# Substitutions in an antibody Fv against an InsJ-like helix-turn-helix protein

The surface covered by this antibody Fv centred on an exposed strand rich in hydrophobic side chains, with loops and a helix alongside. It belonged to the target, the insertion element IS150 protein InsJ-like helix-turn-helix domain-containing protein. All structures and binding outcomes here came from computer prediction, and none was measured.

Target sequence: MPQARLPFFPEEIELINTYIGVQKKNGIIYYFNGMMPVFQHPEEDFSSFRLFTSQLVVNGNVKQVDIVRAFDVSPVSVKRWVKKYREKGAWAFFY

Starting Fv: VH: QVQLVQSGAEVKKPGSSVKVSCKASGYDFAYYFLNWVRQAPGQGLEWIGQIAPLNGATNYNAKFQGRVTITVDKSTTTAYMELSSLRSEDTAVYFCAGLAFDASALALAYWGQGTTVTVSS VL: DIQMTQSPSSLSASVGDRVTITCKASQDIYKNLAWYQQKPGKAPKFLIYYAKYLAWGVPDRFSGSGSGTDFTLTISSLQPEDFATYFCQQNRNPPTTFGQGTKLEIK

Here is the predicted structure of the unmutated complex.
Amino acid sequence: MPQARLPFFPEEIELINTYIGVQKKNGIIYYFNGMMPVFQHPEEDFSSFRLFTSQLVVNGNVKQVDIVRAFDVSPVSVKRWVKKYREKGAWAFFY
Amino acid sequence: QVQLVQSGAEVKKPGSSVKVSCKASGYDFAYYFLNWVRQAPGQGLEWIGQIAPLNGATNYNAKFQGRVTITVDKSTTTAYMELSSLRSEDTAVYFCAGLAFDASALALAYWGQGTTVTVSS
Amino acid sequence: DIQMTQSPSSLSASVGDRVTITCKASQDIYKNLAWYQQKPGKAPKFLIYYAKYLAWGVPDRFSGSGSGTDFTLTISSLQPEDFATYFCQQNRNPPTTFGQGTKLEIK
Repeated sequence: MPQARLPFFPEEIELINTYIGVQKKNGIIYYFNGMMPVFQHPEEDFSSFRLFTSQLVVNGNVKQVDIVRAFDVSPVSVKRWVKKYREKGAWAFFY
Repeated sequence: QVQLVQSGAEVKKPGSSVKVSCKASGYDFAYYFLNWVRQAPGQGLEWIGQIAPLNGATNYNAKFQGRVTITVDKSTTTAYMELSSLRSEDTAVYFCAGLAFDASALALAYWGQGTTVTVSS
Repeated sequence: DIQMTQSPSSLSASVGDRVTITCKASQDIYKNLAWYQQKPGKAPKFLIYYAKYLAWGVPDRFSGSGSGTDFTLTISSLQPEDFATYFCQQNRNPPTTFGQGTKLEIK
């Protein structure tokens, strides 16, 4: 019962910004540093999605607005995930 | 803490194969690409390839295409690199390396201790 | 493949010196450049990412700069533990590639 929109994952490689790309292929979401693949998760693993995108924001790789635009998720949700990561770390996304 | 622990040194004859292991711990092994890099004596670093542990997908440096196979065993969080048709110029230290969950780097943040492979006649 | 060319290949310096090492990419890699330090018999140690950000625990005497094709690593006041070989790496396009290394030796 989610209160936030489910993320949209593009089937063709798209740049979230000048540094980070994303692509869904065969039910797996791939993240790229430029063209180098660096992280993946199953499409339905929203905990890993929220963790990794929060890490990208906190570490300065992307802005929150980049995540909102790229995945069609709400700004409020992204702000909440980023705050959770800053305060509680990675494992807080996996209870 | 993140650790990558590799198998011990190997001495091999030309034409044979070597299989180096890399045991990962301290992070979610399935979700981060794991890379293999080598360094010949007195030389720089050369990327061999990488593997996506979740589904086993690989990308190889064209120099090694046809001679290298990178695999994983998710149940033991261990990656393997097998190099066949060994030549004397394959003498090097072989490293596994990865990005792990410290995504801020988006670089090879964690390295195994290295495995020395000596190919001699 | 993107070639990474470091300058100089080696240099001698004294404790307290300011040292600058350069790295040039054969094509635009934007800021997707990392720096590593390697001591004999050891694995490379991750030092700098995105051209300028220090990895955790790296002393602030290390700094990086650059974008596009031209990058620098600077050690503002050389310490005895800084004598090592330094490598740059582009991680934008496969195959990821490394510079040939710069050996920093004590004078």

The prefixes H: and L: mark the binder's heavy and light chains, each numbered sequentially, and unprefixed residues belong to the target. Each design was compared with its parent, the best sequence up to that point.

## Design 1: H:Asn55→Phe/L:Asn91→Gly

H:Asn55, in CDR-H2, hydrogen-bonded to Tyr30. L:Asn91, in CDR-L3, made a backbone hydrogen bond with Asn33 and packed against Met36.

Given these substitutions, the binder was predicted to bind far worse. No reliable pose emerged. Phenylalanine lacks asparagine's hydrogen-bonding amide and glycine can loosen a loop, so either could have been responsible.

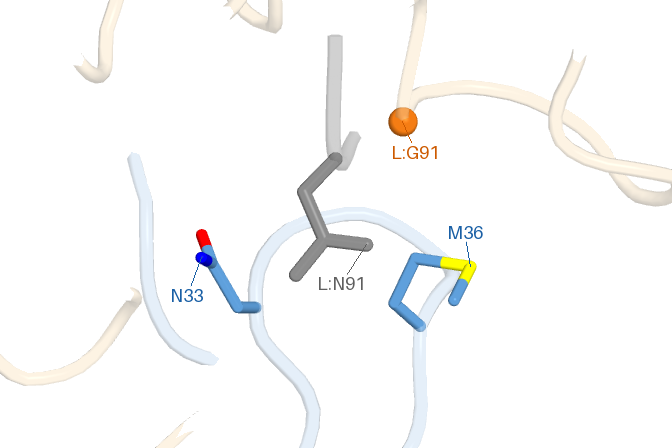
L:Asn91→Gly near Asn33 and Met36, with the old side chain gray, the new residue orange and target residues blue. Only one of the repeated predictions is pictured each time, with dashes for its possible hydrogen bonds; the text goes by what most predictions agree on, which may be fewer bonds.

## Design 2: H:Leu54→Arg/H:Phe101→Val

H:Leu54, in CDR-H2, lay against Ile28, Gln40, His41 and Pro42. H:Phe101, in CDR-H3, formed a backbone hydrogen bond with Gln55.

Predicted binding moved sharply downward, and the binder could not be placed with confidence. A long, charged arginine may have been a poor match for Ile28 and Pro42, although the valine could also have contributed.

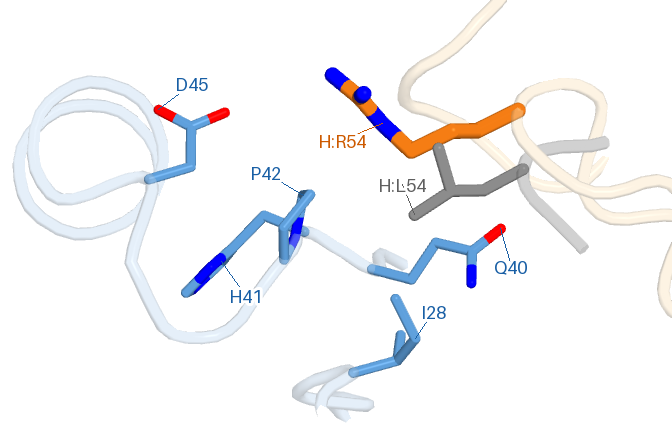
H:Leu54→Arg with Ile28, Gln40, His41, Pro42 and Asp45.

## Design 3: H:Leu54→Lys/L:Asn93→Val

The leucine beside Ile28 and Pro42 was replaced together with L:Asn93, a CDR-L3 residue that only grazed Met35 and Met36.

Against the parent, this variant was modelled as a much weaker binder, with no dependable pose. Since L:Asn93 made so little contact, the charge introduced at H:54 was the likelier cause.

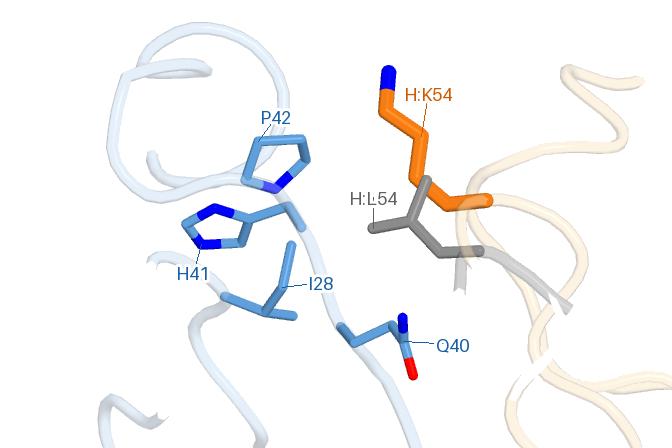
H:Leu54→Lys with Ile28, Gln40, His41 and Pro42.

## Design 4: H:Leu106→Pro/L:Asn91→Asp

H:Leu106, in CDR-H3, packed against Ile20, Asn33 and Asn61. Like L:Asn91, it also made a backbone hydrogen bond with Asn33.

With this pair, the binder was expected to bind worse. The proline scarcely reached Asn33, and the aspartate kept only the Met36 packing. Elsewhere, H:Tyr31 left Ser48. Proline has neither leucine's reach nor a backbone NH, and the thinner contact around Asn33 plausibly explained the decline.

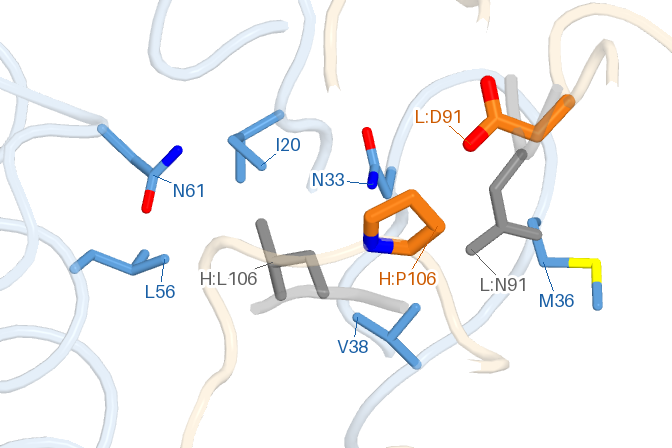
H:Leu106→Pro/L:Asn91→Asp with Ile20, Asn33, Met36, Val38, Leu56 and Asn61.

## Design 5: H:Asn55→Ile/H:Ser104→Val

H:Asn55 supplied the hydrogen bond to Tyr30, while H:Ser104, in CDR-H3, rested against Asn59.

The direction of predicted binding was downward, and the pose was uncertain. Both substitutions put nonpolar, branched side chains beside polar groups. Isoleucine, like phenylalanine earlier, could not have kept a side-chain bond to Tyr30.

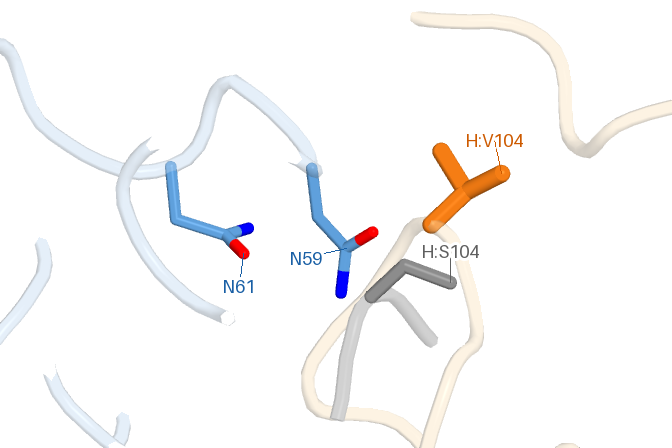
H:Ser104→Val with Asn59 and Asn61.

## Design 6: H:Tyr32→Asn/H:Leu54→Ile

H:Tyr32, in CDR-H1, packed against Phe39, and H:Leu54 covered Ile28 and the stretch from Gln40 to Pro42.

The variant was predicted to bind far more weakly than the parent, and no convincing complex formed. Isoleucine preserved hydrophobicity, so the cost may have come from its different branching, from losing the ring against Phe39, or from both.

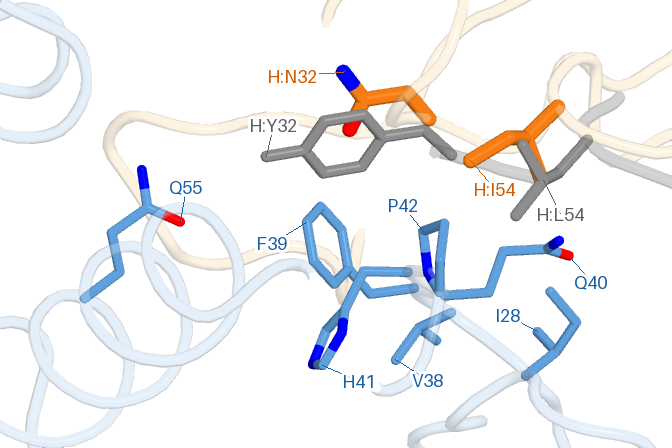
H:Tyr32→Asn/H:Leu54→Ile with Ile28, Val38, Phe39, Gln40, His41, Pro42 and Gln55.

## Design 7: H:Leu54→Arg/H:Leu106→Tyr

Two leucines were replaced, one on the Ile28 and Pro42 patch and the other among Ile20, Asn33 and Asn61.

Given both substitutions, the binder was expected to bind far worse. Its placement was unresolved. Tyrosine may have crowded the space by Ile20, but the arginine had already appeared in a large predicted loss and might have sufficed.

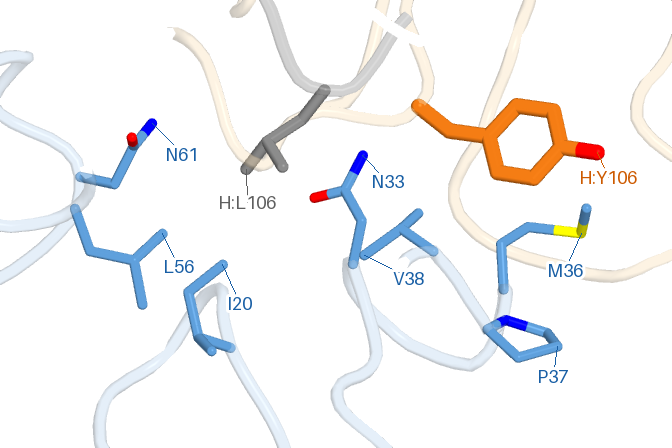
H:Leu106→Tyr overlaid on the parent's pose, with Ile20, Asn33, Met36, Pro37, Val38, Leu56 and Asn61.

## Design 8: L:Tyr53→Arg/L:Thr96→Ser

L:Tyr53, in CDR-L2, had no consistent contact with the target. L:Thr96, in CDR-L3, packed against Met36.

Predicted binding went upward, and this design became the parent. The arginine brushed Asn59 and Gly60, while the serine touched Met36 only lightly. A flexible hydrogen-bond donor may have suited that polar edge, but such faint contacts did not explain the gain.

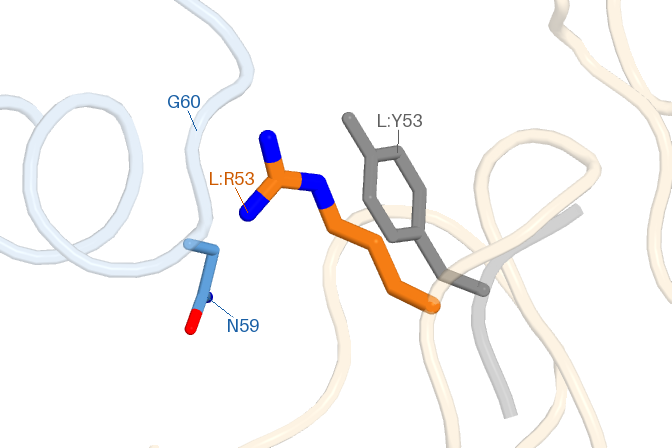
L:Tyr53→Arg with Asn59 and Gly60.

## Design 9: H:Tyr31→Ile/H:Leu54→Gln

H:Tyr31, in CDR-H1, lay along Phe39 to Pro42, Asp45 and Ser48, hydrogen-bonding to Asp45 and, backbone to backbone, to Gln40. In the new parent, H:Leu54 added a backbone hydrogen bond with Gln40 to its packing.

Of the two, the variant was the weaker predicted binder. Isoleucine retained only the Phe39 packing and the backbone bond, and glutamine lost His41 and the bond to Gln40. H:Phe33 also lost its backbone pairing with Val38, and L:Tyr50 left Tyr19. The grip on the strand seemed to have loosened.

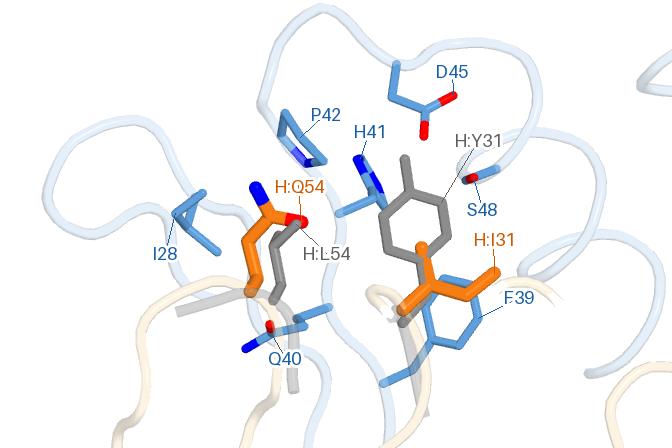
H:Tyr31→Ile/H:Leu54→Gln with Ile28, Phe39, Gln40, His41, Pro42, Asp45 and Ser48.

## Design 10: H:Leu54→Lys/H:Phe101→Val

H:Leu54 held its usual patch. H:Phe101 now packed against Ala90 and Trp91 as well as making its backbone bond with Gln55.

With these substitutions, the binder was predicted to bind worse. Lysine kept only the packing on Gln40 and Pro42, valine barely met Gln55, and the pairing of H:Phe33 with Val38 disappeared. New contacts from H:Asp102 to Asn59 and H:Ala103 to Gln55 apparently did not offset the lost hydrophobic packing.

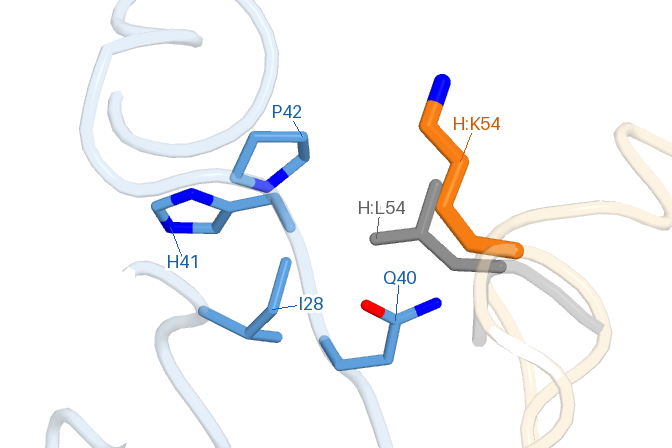
H:Leu54→Lys with Ile28, Gln40, His41 and Pro42.

## Design 11: L:Tyr49→Glu/L:Tyr50→Gln

L:Tyr49, a framework residue, skimmed Asn59. Its CDR-L2 neighbour L:Tyr50 packed against Tyr19.

Computed binding moved upward, and this pair was carried forward into a new parent. Glutamine kept the Tyr19 contact, glutamate lightly touched Asn61, and L:Arg53 now packed against Asn59. Removing the bulky rings may have let the arginine settle, though neither substitution could be credited alone.

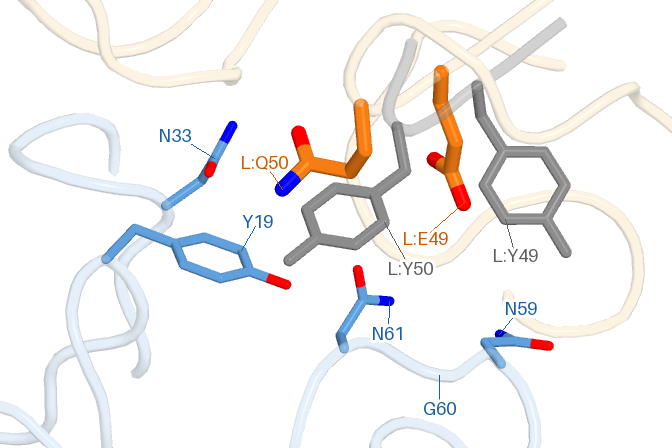
L:Tyr49→Glu/L:Tyr50→Gln with Tyr19, Asn33, Asn59, Gly60 and Asn61.

## Design 12: H:Phe101→Leu/L:Tyr30→Asn

In this parent, H:Phe101 only brushed Leu51, Gln55 and Tyr85. L:Tyr30, in CDR-L1, packed against Thr18 and Tyr19 and hydrogen-bonded to Thr18.

Variant and parent were predicted to bind about equally, so the parent stayed. Leucine packed against Leu51 and Ala90 and made backbone hydrogen bonds with Gln55 and Tyr85. The shorter asparagine hardly reached Thr18 and Tyr19, and H:Tyr31 lost its packing on Gln40. Gains and losses may have cancelled.

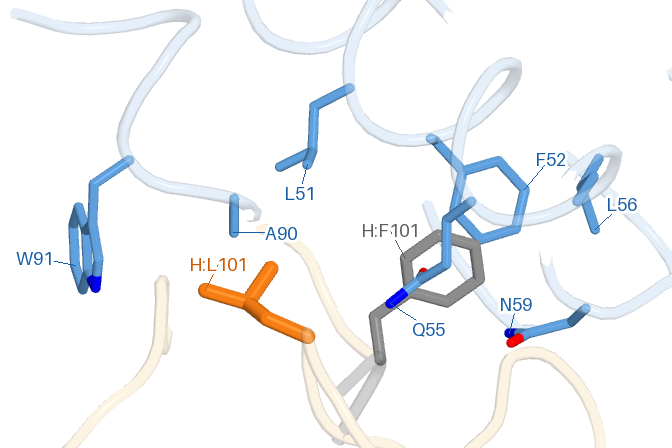
H:Phe101→Leu with Leu51, Phe52, Gln55, Leu56, Asn59, Ala90 and Trp91.

## Design 13: H:Tyr31→Glu/L:Lys31→Asn

H:Tyr31 spanned Phe39 to Pro42 and Ser48, with hydrogen bonds to Asp45 and the Gln40 backbone. L:Lys31, in CDR-L1, leaned on Tyr19.

Given this pair, the binder was expected to bind about as before, and the parent was kept. Asparagine still met Tyr19. Glutamate kept the Phe39 packing and the backbone bond and hydrogen-bonded to Ser48, despite sitting near the like charge of Asp45. The tyrosine ring therefore appeared dispensable, pointing more toward H:54 as the cause in design 9.

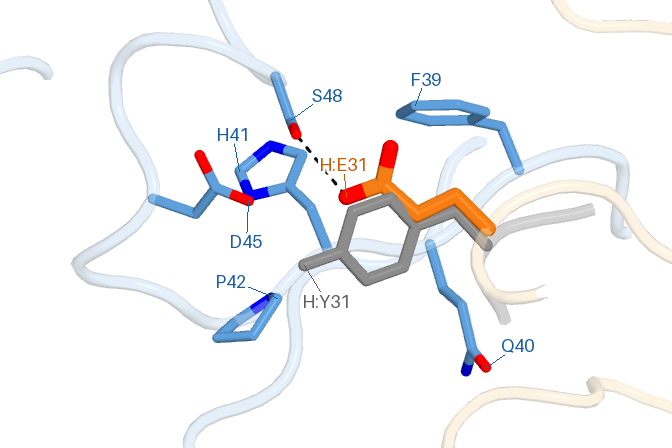
H:Tyr31→Glu with Phe39, Gln40, His41, Pro42, Asp45 and Ser48.

## Design 14: H:Pro53→Glu/L:Asn91→Gln

H:Pro53, in CDR-H2, made glancing contact with Gln40. L:Asn91 hydrogen-bonded to Asn33 through both backbone and side chain.

Predicted binding showed no clear movement, and the parent remained. Glutamate stayed peripheral, while glutamine kept a hydrogen bond to Asn33, suggesting that a longer neutral amide could serve. Other contacts were traded: H:Tyr32 gained Phe52, and L:Asn32 and L:Arg92 bonded to the backbones of Tyr19 and Thr18, respectively. H:Leu54 left Ile28, L:Gln50 left Tyr19, and L:Arg92 lost its pairing with Met36.

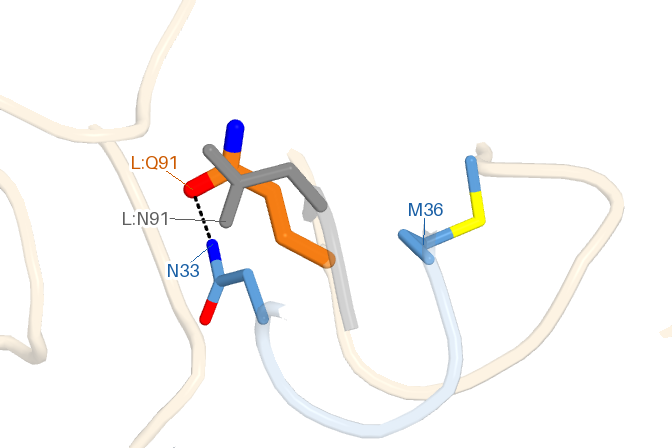
L:Asn91→Gln with Asn33 and Met36.

## Design 15: H:Phe33→Gly/L:Asn91→Asp

H:Phe33, in CDR-H1, packed against Tyr30, Pro37, Val38 and Phe39 and paired with the Val38 backbone. L:Asn91 was bonded to Asn33.

Beside the parent, this variant was modelled as far weaker. Glycine kept only the backbone pairing, whereas aspartate still hydrogen-bonded to Asn33 and packed against Met36. Contacts shifted elsewhere too, with H:Leu54 losing its bond to Gln40 and L:Tyr30 leaving Tyr19. Stripping the ring from the hydrophobic centre was probably the main cost, although the aspartate had also featured in an earlier predicted loss.

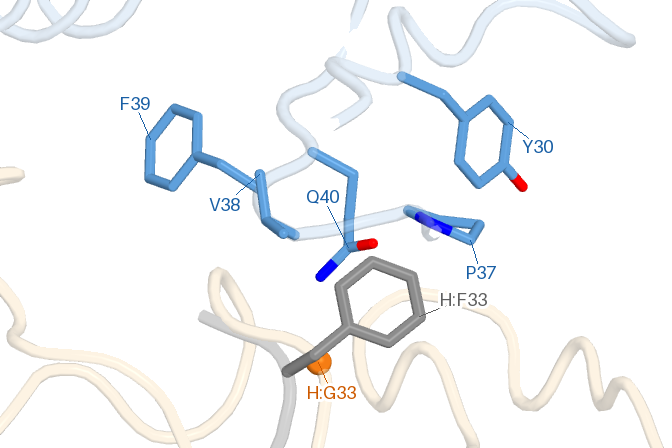
H:Phe33→Gly with Tyr30, Pro37, Val38, Phe39 and Gln40.

## The best design

Design 11 was the best overall, carrying L:Tyr49→Glu/L:Tyr50→Gln/L:Tyr53→Arg/L:Thr96→Ser. It was predicted to bind far better than the starting Fv, with moderate confidence in the interface. In its final model, L:Arg53 hydrogen-bonded to both the side chain and backbone of Asn59, and L:Ser96 packed against Met36.

Final Fv: VH: QVQLVQSGAEVKKPGSSVKVSCKASGYDFAYYFLNWVRQAPGQGLEWIGQIAPLNGATNYNAKFQGRVTITVDKSTTTAYMELSSLRSEDTAVYFCAGLAFDASALALAYWGQGTTVTVSS VL: DIQMTQSPSSLSASVGDRVTITCKASQDIYKNLAWYQQKPGKAPKFLIEQAKRLAWGVPDRFSGSGSGTDFTLTISSLQPEDFATYFCQQNRNPPSTFGQGTKLEIK

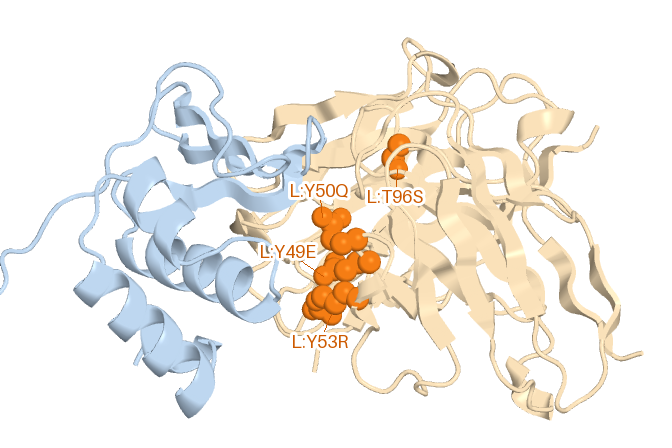
The whole final complex, with the target pale blue, the binder pale orange and side chains differing from the start as orange spheres.

## What the target wanted from a binder

The predictions favored keeping the cover over Met35 to Pro42: an aromatic ring at H:33, leucine at H:54, and backbone pairing from H:31, H:33 and L:92. Leucine at H:106 and neutral amides at H:55 and L:91 suited the sites around Ile20, Tyr30 and Asn33. The predicted gains came with polar side chains replacing light-chain tyrosines near Asn59, including a long hydrogen-bond donor at L:53. Glutamate at H:31 and leucine at H:101 appeared tolerable.

The predictions disfavored every replacement tried at H:54, nonpolar residues at H:55, glycine at H:33, asparagine at H:32, valine at H:101, proline or tyrosine at H:106, and glycine or aspartate at L:91. Because substitutions always came in pairs, each of these preferences remained an inference.